Substitutions in an antibody Fv designed against a bacterial DUF2188 domain-containing protein

Target sequence: MTNSYAPEVQCDHSGKWYGNALRFASESEAQKNVRDLASRWTLVHNTRVVPSEDPPNYRWDDTLGLVRITGGDDKHVAPDHTATL

Starting Fv, with each chain numbered sequentially: VH: DVQLQESGPSLVKPSQTLSLTCSVTGDSIINEPSSWIRKFPGNRLEYMGYVFNPGSIAYNPSLKSRISITRDTSKNQYYLDLNSVTTEDTATYYCANGAPSYWGQGTLVTVSA VL: DIVLTQSPATLSVTPGNSVSLSCRASQSVSNWLHWYQQKSHESPRLLIKYASTLESGIPSRFSGSGSGTDFTLSINSVETEDFGMYFCQQSYDTPVTFGGGTKLEIK

Predicted starting complex, target first:
């Protein structure tokens, strides 16, 4: 069951995807976040957004950027859909 | 504005573990990678590694299993542990995030008997 | 590892003149080459990303060019605040590597 969307990046040619603890309520917000990261982090070769069962913890504001939602938890640890990575 | 500040010992004896802390203000470290870079005497820079998420870590192979980079998002801090240091690890250590676009001021760590 | 070789090691210039700094990669890095400035007693500052894209807030007298293995940082009309070290860095492949630097100093 999808409750949020998580940004992921590739930072080399290994094919490995790297995630973080951010979970957005919409795919659009996660895409904005990960594209902003790619514009600021020169190791980012590719980006994607994957569905997650974790509850959302942040939203993306077009002016303020990353904003914690009420009750958002920075410590999501649930495996993404690619837990073998 | 994002600001990073390194803290830790300035002198470490050979064979010990060098432990440094990076304190970040102005943005959450959850939002971008947390990295360590060092500058040796003679101006050579080495990208030591980064952590993007608890399970998303990349280290420079030259440091092999000697390096550990960890984070505490509740304190907005991240850490460097470098084991079994030698005098060749004497360098100015920078924490950095982003591109890296934001660098700390750097801290000189001398490894000497 | 991808080796970045910067030349010259030291470049002496009178303010107002223009200079070019070279960075050569041991294998192609496409456009994944970035330039940093480090002034005395300061932290490095990103100038140019992806070979030629000027970072926000960097003066337009800085420009970058090249792709593949040969890259150039150009500074038109050097100002006194520009003296210091310049490093190239590749993010094409792991490990990330830096060039040895070029020291830009007053003539």
């Amino acid at each position: 069951m999808t409750n949020s969307y998580a940004p992921e990046v590739q930072c080399d040619h290994s094919g490995k995807w790297y995630g973080n603890a951010l979970r957005f309520a919409s795919e659009s917000e996660a895409q904005k976040n990960v594209r902003d990261l790619a514009s600021r982090w020169t190791l980012v070769h590719n980006t994607r957004v994957v569905p997650s069962e974790d509850p959302p913890n942040y939203r993306w504001d077009d002016t303020l950027g990353l904003v914690r939602i009420t009750g958002g938890d920075d410590k999501h640890v649930a495996p993404d859909h690619t837990a073998t990575l | 504005d994002v600001q990073l500040q390194e803290s830790g010992p300035s002198l470490v004896k050979p064979s010990q573990t060098l432990s440094l802390t990076c304190s970040v203000t102005g943005d959450s470290i959850i939002n971008e990678p947390s990295s360590w870079i060092r500058k040796f005497p003679g101006n050579r820079l080495e990208y030591m590694g980064y952590v993007f998420n608890p399970g998303s870590i990349a280290y420079n192979p030259s440091l092999k299993s000697r390096i550990s980079i960890t984070r505490d998002t509740s304190k907005n801090q991240y850490y460097l542990d470098l084991n079994s240091v030698t005098t060749e690890d004497t360098a100015t250590y920078y924490c950095a995030n982003g591109a890296p676009s934001y660098w700390g001021q750097g801290t000189l760590v001398t490894v000497s008997a | 590892d991808i080796v970045l070789t910067q030349s010259p090691a030291t470049l002496s210039v009178t303010p107002g003149n223009s200079v070019s700094l070279s960075c050569r990669a041991s294998q192609s890095v496409s456009n994944w080459l970035h330039w940093y400035q480090q002034k005395s007693h300061e932290s490095p500052r990103l100038l140019i990303k992806y070979a030629s894209t000027l970072e926000s807030g960097i003066p337009s007298r800085f420009s970058g060019s090249g792709s593949g293995t040969d890259f150039t940082l150009s500074i038109n009309s050097v100002e006194t605040e520009d003296f210091g070290m310049y490093f190239c860095q590749q993010s094409y492949d792991t490990p990330v590597t830096f060039g040895g630097g070029t020291k830009l100093e007053i003539k």

All structures and binding effects were computed, and none was measured.

(1) The variant combining heavy p.Ile30Val (CDR-H1) and light p.Ser91Phe (CDR-L3) showed far poorer predicted binding. Heavy Ile30 had packed against target Ala21, Leu22, Tyr58 and Asp74, while light Ser91 had contacted Leu43 and hydrogen-bonded to the Thr42 backbone. No reliable complex emerged, and the substitutions' effects could not be separated.

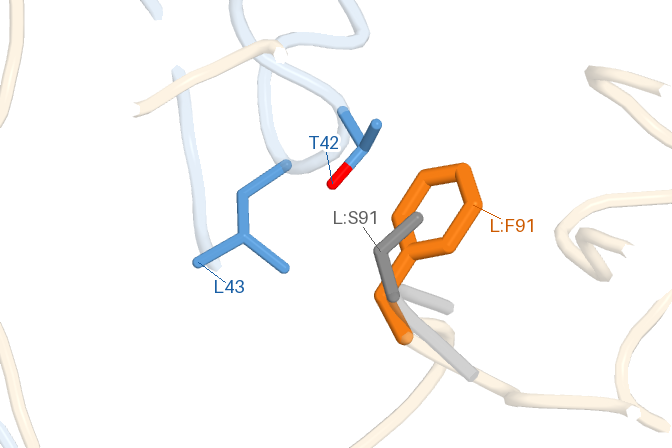
Light p.Ser91Phe beside target Thr42 and Leu43, with the old side chain gray, the new one orange and target residues blue. These views use one predicted model apiece and draw its polar contacts as dashes; the description keeps to bonds found in a majority of the models.

(2) The predicted effect of light p.Ser91Ile alone was unfavorable. Isoleucine packed against target Thr42 and Leu43, but the position lost its hydrogen bonds to Thr42 and His45, and the Fv shifted. This suggested that a small hydroxyl side chain suited the site better than hydrophobic bulk.

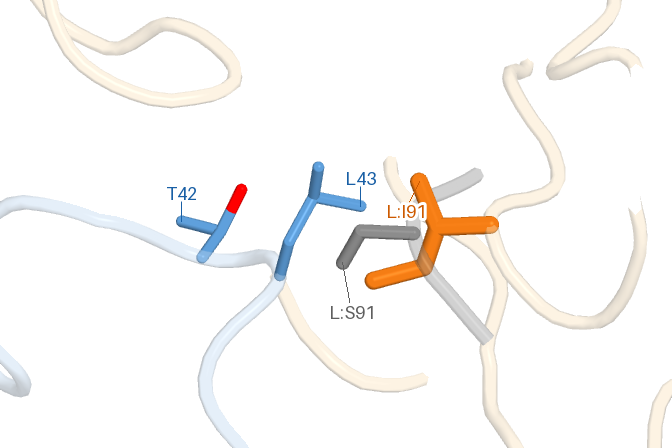
Light p.Ser91Ile with target Thr42 and Leu43.

(3) With heavy p.Ile30Trp and p.Ala99Glu (CDR-H3), modelled affinity sank below that of the parent sequence. Ala99 had hydrogen-bonded through its backbone to target Arg40 and Thr42. Each replacement added bulk at the interface, but without a dependable structure neither could be singled out.

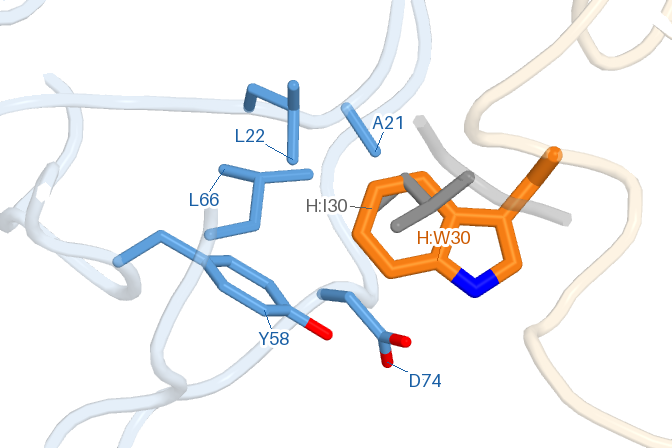
Heavy p.Ile30Trp with target Ala21, Leu22, Tyr58, Leu66 and Asp74.

(4) When heavy p.Pro33Lys was introduced into CDR-H1, predicted affinity fell. Lysine still lay against target Trp41, while heavy Tyr50 lost target Cys11 and met Leu85. A flexible, charged side chain may have been a poorer partner for the indole than the rigid proline ring.

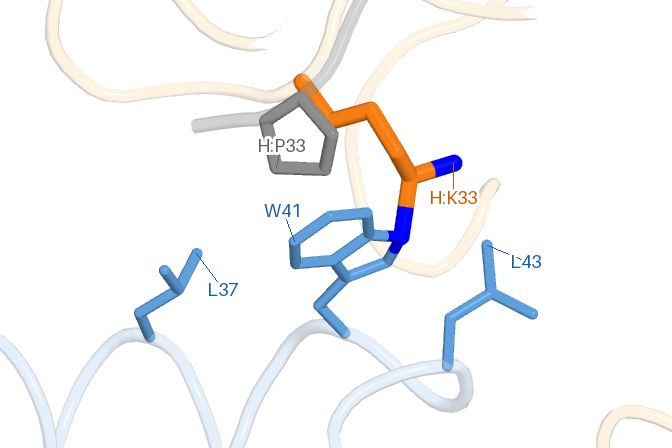
Heavy p.Pro33Lys with target Leu37, Trp41 and Leu43.

(5) The computed consequence of heavy p.Ser56Leu (CDR-H2) was essentially preserved binding. Leucine kept the contact with target Tyr18 but gave up the hydrogen bond to the Gly19 backbone. The Fv shifted, and new packing against target Val77 and Leu85 may have offset losses that included Val9 and Cys11. The starting Fv remained the parent sequence.

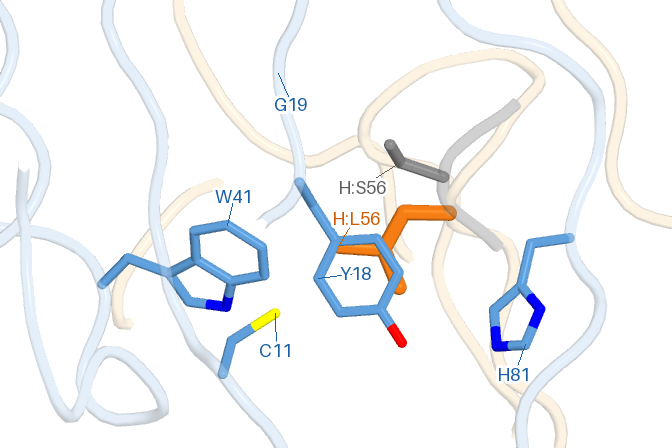
Heavy p.Ser56Leu with target Cys11, Tyr18, Gly19, Trp41 and His81.

(6) The heavy p.Gly98Arg variant (CDR-H3) showed better predicted binding and became the parent sequence. Glycine had only grazed target Arg40 and Trp41. Arginine placed a positive charge near Arg40, and heavy Asn31 lost its hydrogen bond to target Asn33, so the contacts did not explain the gain.

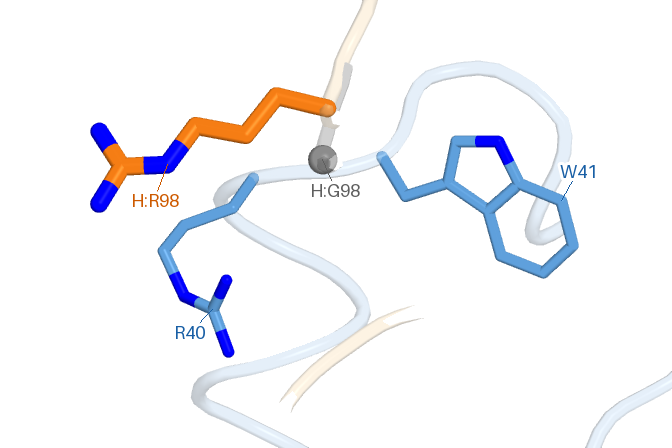
Heavy p.Gly98Arg with target Arg40 and Trp41.

(7) The joint predicted effect of heavy p.Asn53Arg (CDR-H2) and light p.Tyr92Asp (CDR-L3) was negligible. Asn53 had rested against target Asn20. Arginine hydrogen-bonded to that residue's backbone and reached Gly19 and Asp80, but approached the like-charged Arg23. Light Asp92 added a hydrogen bond to target His13. The pair was not retained.

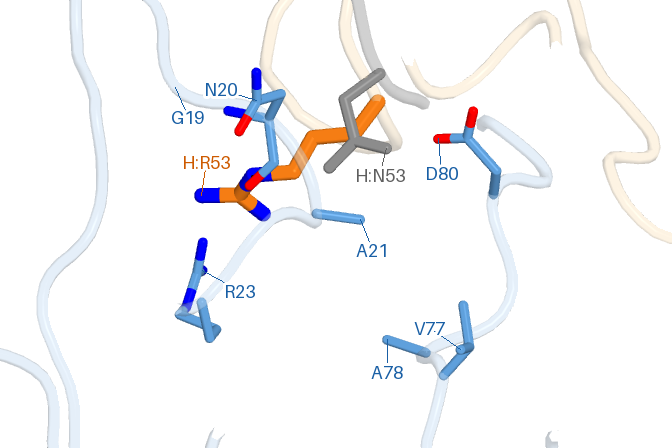
Heavy p.Asn53Arg with target Gly19, Asn20, Arg23 and Asp80.

(8) With heavy p.Asn53Gly, modelled affinity rose above that of the parent sequence, and the substitution was carried forward. Packing against target Asn20 dwindled, but heavy Val51 and Ile57 gained contacts with target Asp80 and Thr82, and heavy Asn31 recovered its bond to Asn33. Glycine's flexibility may have let CDR-H2 settle more favorably.

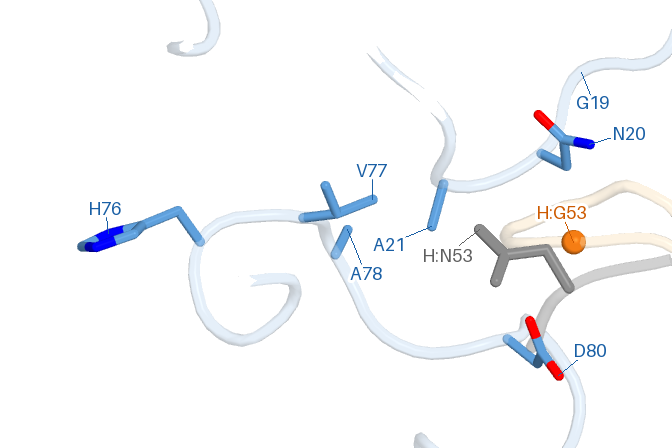
Heavy p.Asn53Gly with target Gly19, Asn20, Ala21 and Asp80.

(9) When light p.His34Ser was introduced into CDR-L1, predicted affinity held. The shorter side chain scarcely reached target Thr42, against which histidine had packed, and heavy Ala99 lost a backbone bond there. Light Lys49 met Thr42 and light Tyr50 bonded to the target Ala38 backbone, possibly compensating. His34 was retained.

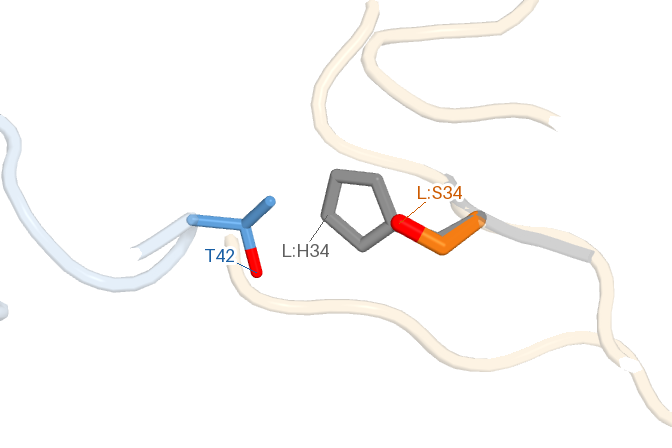
Light p.His34Ser with target Thr42.

(10) The computed consequence of heavy p.Pro54Asn (CDR-H2) was weakened binding. Proline had packed against target Asn20, Val77 and Pro79, whereas asparagine met Gly19 and Asn20, which neighboring heavy Phe52 no longer contacted. The proline ring probably supplied both nonpolar surface and a useful loop shape.

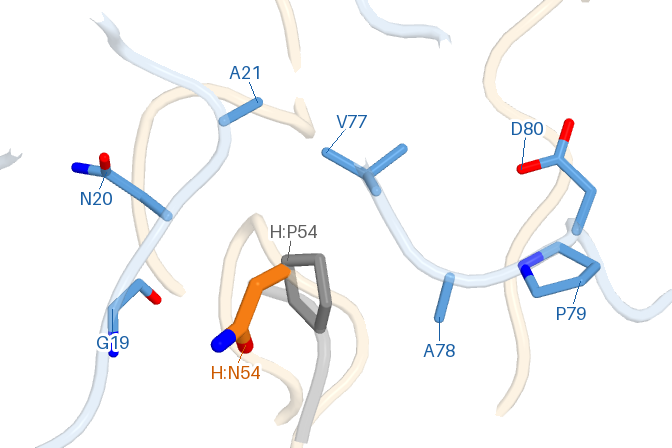
Heavy p.Pro54Asn with target Gly19, Asn20, Val77 and Pro79.

(11) The variant combining heavy p.Tyr50Phe and p.Gly55Glu, both in CDR-H2, showed better predicted binding and became the parent sequence. Phe50 kept target Trp41 and Leu43 and added Cys11 and Tyr18, a largely nonpolar patch that plausibly suited a ring without a hydroxyl. Glu55, like the glycine, made only marginal contact, near target Lys16. Neither substitution was tested alone, so the gain belonged to the pair.

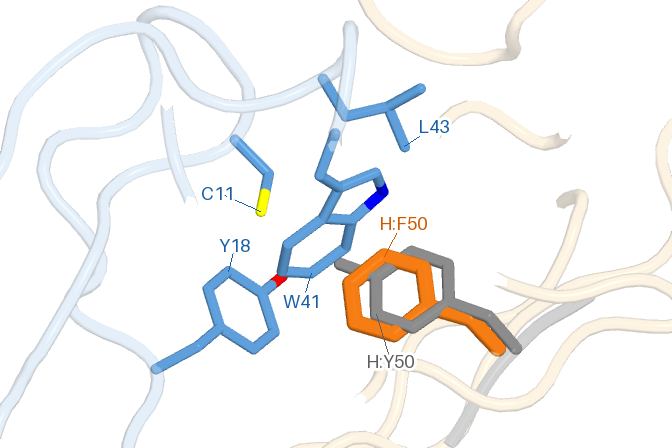
Heavy p.Tyr50Phe with target Cys11, Tyr18, Trp41 and Leu43.

(12) The predicted effect of heavy p.Ala99Asn with light p.Thr94Ser (CDR-L3) was neutral, and neither was kept. Asn99 still hydrogen-bonded to target Arg40 and Thr42, now using its side chain as well, and packed against Thr42. Light Ser94 reproduced threonine's hydrogen bond to target Asp12.

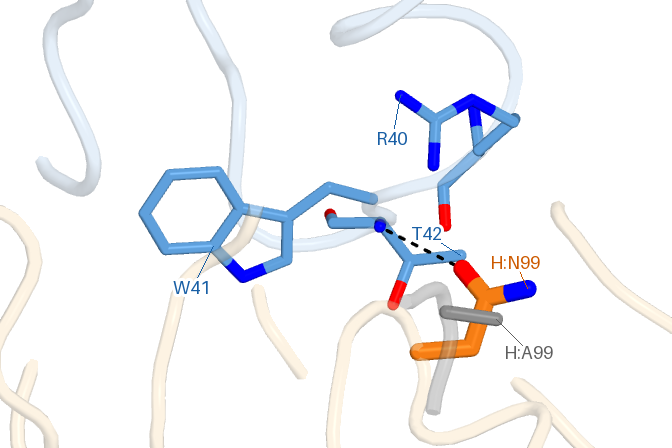
Heavy p.Ala99Asn with target Arg40, Trp41 and Thr42.

(13) With light p.Tyr92Asp alone, modelled affinity stayed about level with that of the parent sequence. The backbone bonds to target His13 and His45 persisted, and aspartate added a side-chain bond to His13. That addition may only have balanced the loss of the aromatic ring, and it was not adopted.

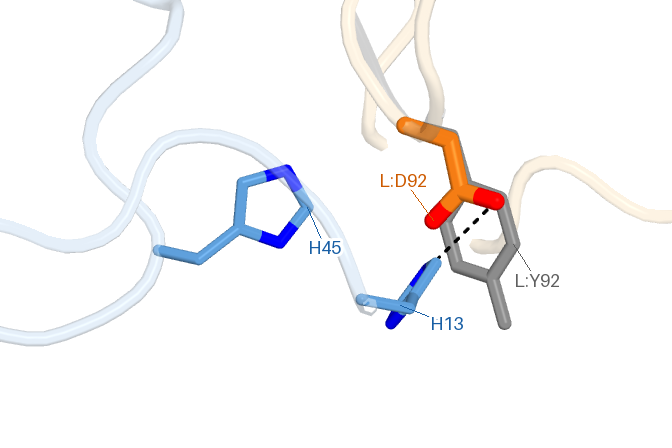
Light p.Tyr92Asp with target His13 and His45.

(14) When light p.Ser91Tyr was introduced, predicted affinity fell sharply. Tyrosine kept only the contact with target Leu43, losing the bonds to Thr42 and His45. The Fv shifted, separating heavy Phe50 from target Leu43 and light Trp32 from Val44. Together with the isoleucine and phenylalanine variants, this implied little room for a larger side chain.

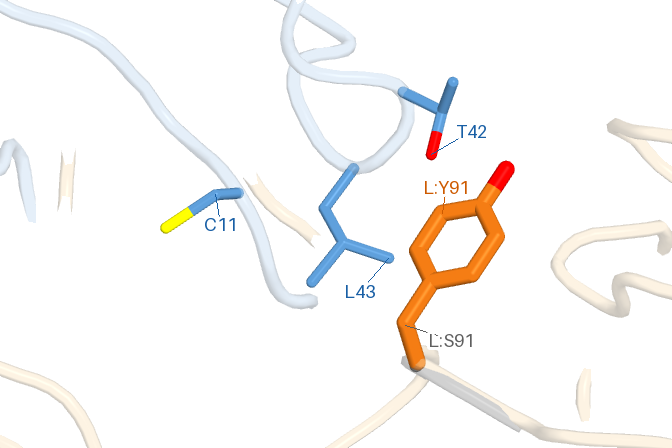
Light p.Ser91Tyr with target Cys11, Thr42 and Leu43, the old binder being superposed on the new pose.

(15) The computed consequence of light p.Thr94Ser alone was preserved binding. Serine maintained the packing and hydrogen bond with target Asp12, suggesting that threonine's methyl group contributed little. The parent sequence was unchanged.

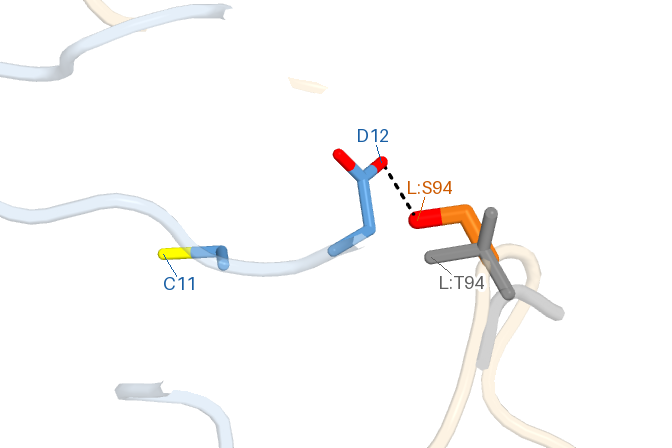
Light p.Thr94Ser with target Cys11 and Asp12.

(16) The heavy p.Ala99Asn single variant showed essentially unchanged predicted binding and was not retained. Backbone bonds to target Arg40 and the Thr42 side chain remained, while the asparagine amide took over the bond to the Thr42 backbone. Exchanging one polar contact for another apparently gained little.

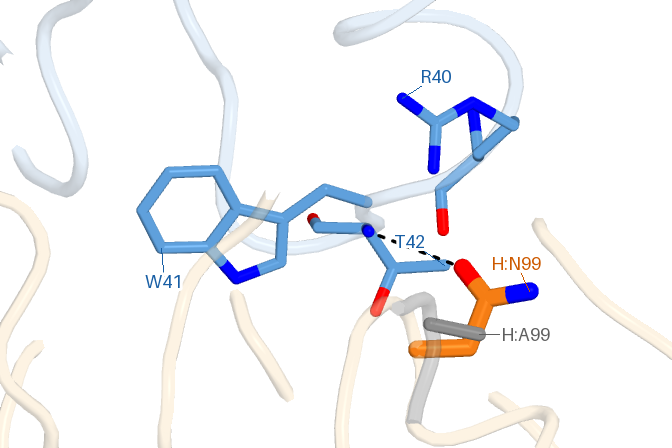
Heavy p.Ala99Asn with target Arg40, Trp41 and Thr42.

(17) The predicted effect of light p.Tyr92Thr was negligible, and tyrosine was kept. Threonine lost the packing against target His13 but preserved the backbone bonds to His13 and His45. As with aspartate, the position appeared to act mainly through its backbone.

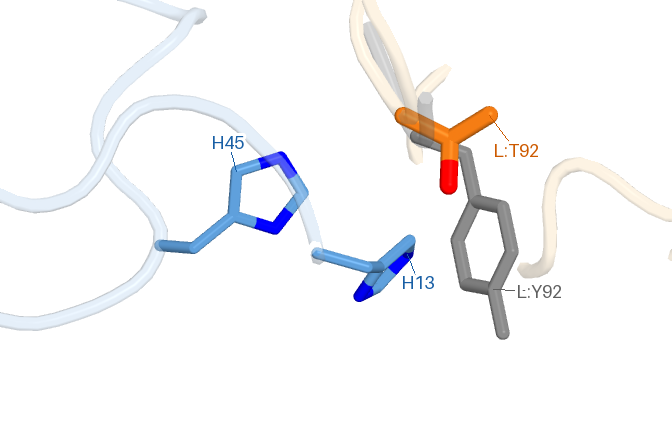
Light p.Tyr92Thr with target His13 and His45.

(18) With heavy p.Ile57Asn (CDR-H2), modelled affinity remained close to that of the parent sequence. Isoleucine had only brushed target Lys16 and Tyr18. Asparagine hydrogen-bonded to target Thr82, but light Lys49 lost its bond to the Ser39 backbone, perhaps cancelling any benefit. The substitution was not adopted.

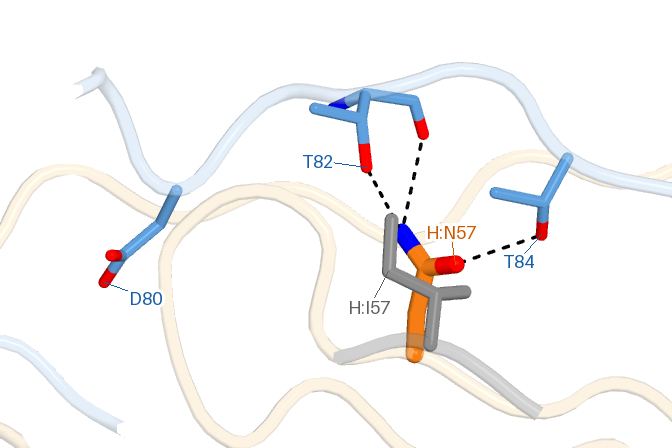
Heavy p.Ile57Asn with target Asp80, Thr82 and Thr84.

The best design was variant 11, which carried heavy p.Tyr50Phe, p.Asn53Gly, p.Gly55Glu and p.Gly98Arg with an unaltered light chain. Its interface was modelled with confidence, and its predicted binding was far better than that of the starting Fv.

Final sequence: VH: DVQLQESGPSLVKPSQTLSLTCSVTGDSIINEPSSWIRKFPGNRLEYMGFVFGPESIAYNPSLKSRISITRDTSKNQYYLDLNSVTTEDTATYYCANRAPSYWGQGTLVTVSA VL: DIVLTQSPATLSVTPGNSVSLSCRASQSVSNWLHWYQQKSHESPRLLIKYASTLESGIPSRFSGSGSGTDFTLSINSVETEDFGMYFCQQSYDTPVTFGGGTKLEIK

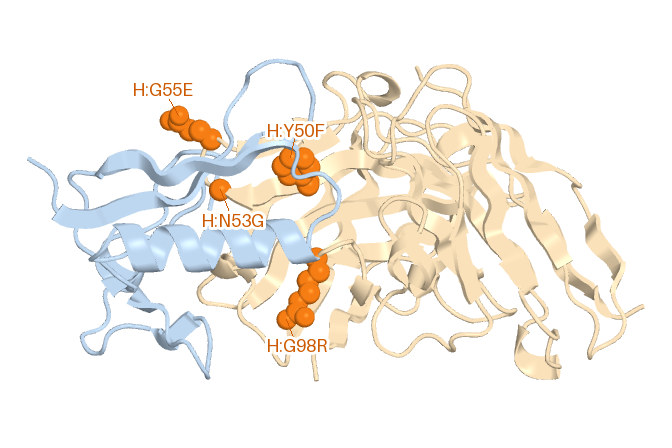
The final complex, with the target pale blue, the binder pale orange and side chains differing from the start as orange spheres.

Overall, the predictions favored nonpolar cover for the target surface around Tyr18, Trp41 and Leu43, supplied by heavy Pro33, Phe50 and Phe52 and light Val96. At the edges, heavy Ile30 packed against target Ala21, Leu22 and Tyr58, and heavy Glu32 formed a salt bridge with Arg40. In CDR-H2, glycine was preferred at heavy 53 and proline at 54. Arginine outperformed glycine at heavy 98 for unexplained reasons, and heavy Phe50 and Glu55 were supported only as a pair.

Along target Arg40 to His45, the predictions favored close hydrogen bonding from the backbones of heavy 99 and light 92, whose side chains could vary, and from a small hydroxyl residue at light 91. Either serine or threonine at light 94 served target Asp12. The changes to avoid were bulk at light 91, lysine in place of heavy Pro33 and asparagine in place of heavy Pro54. Heavy Ile30 was most prudently left intact, although it was never varied alone, and added peripheral hydrogen bonds did not by themselves improve predicted binding.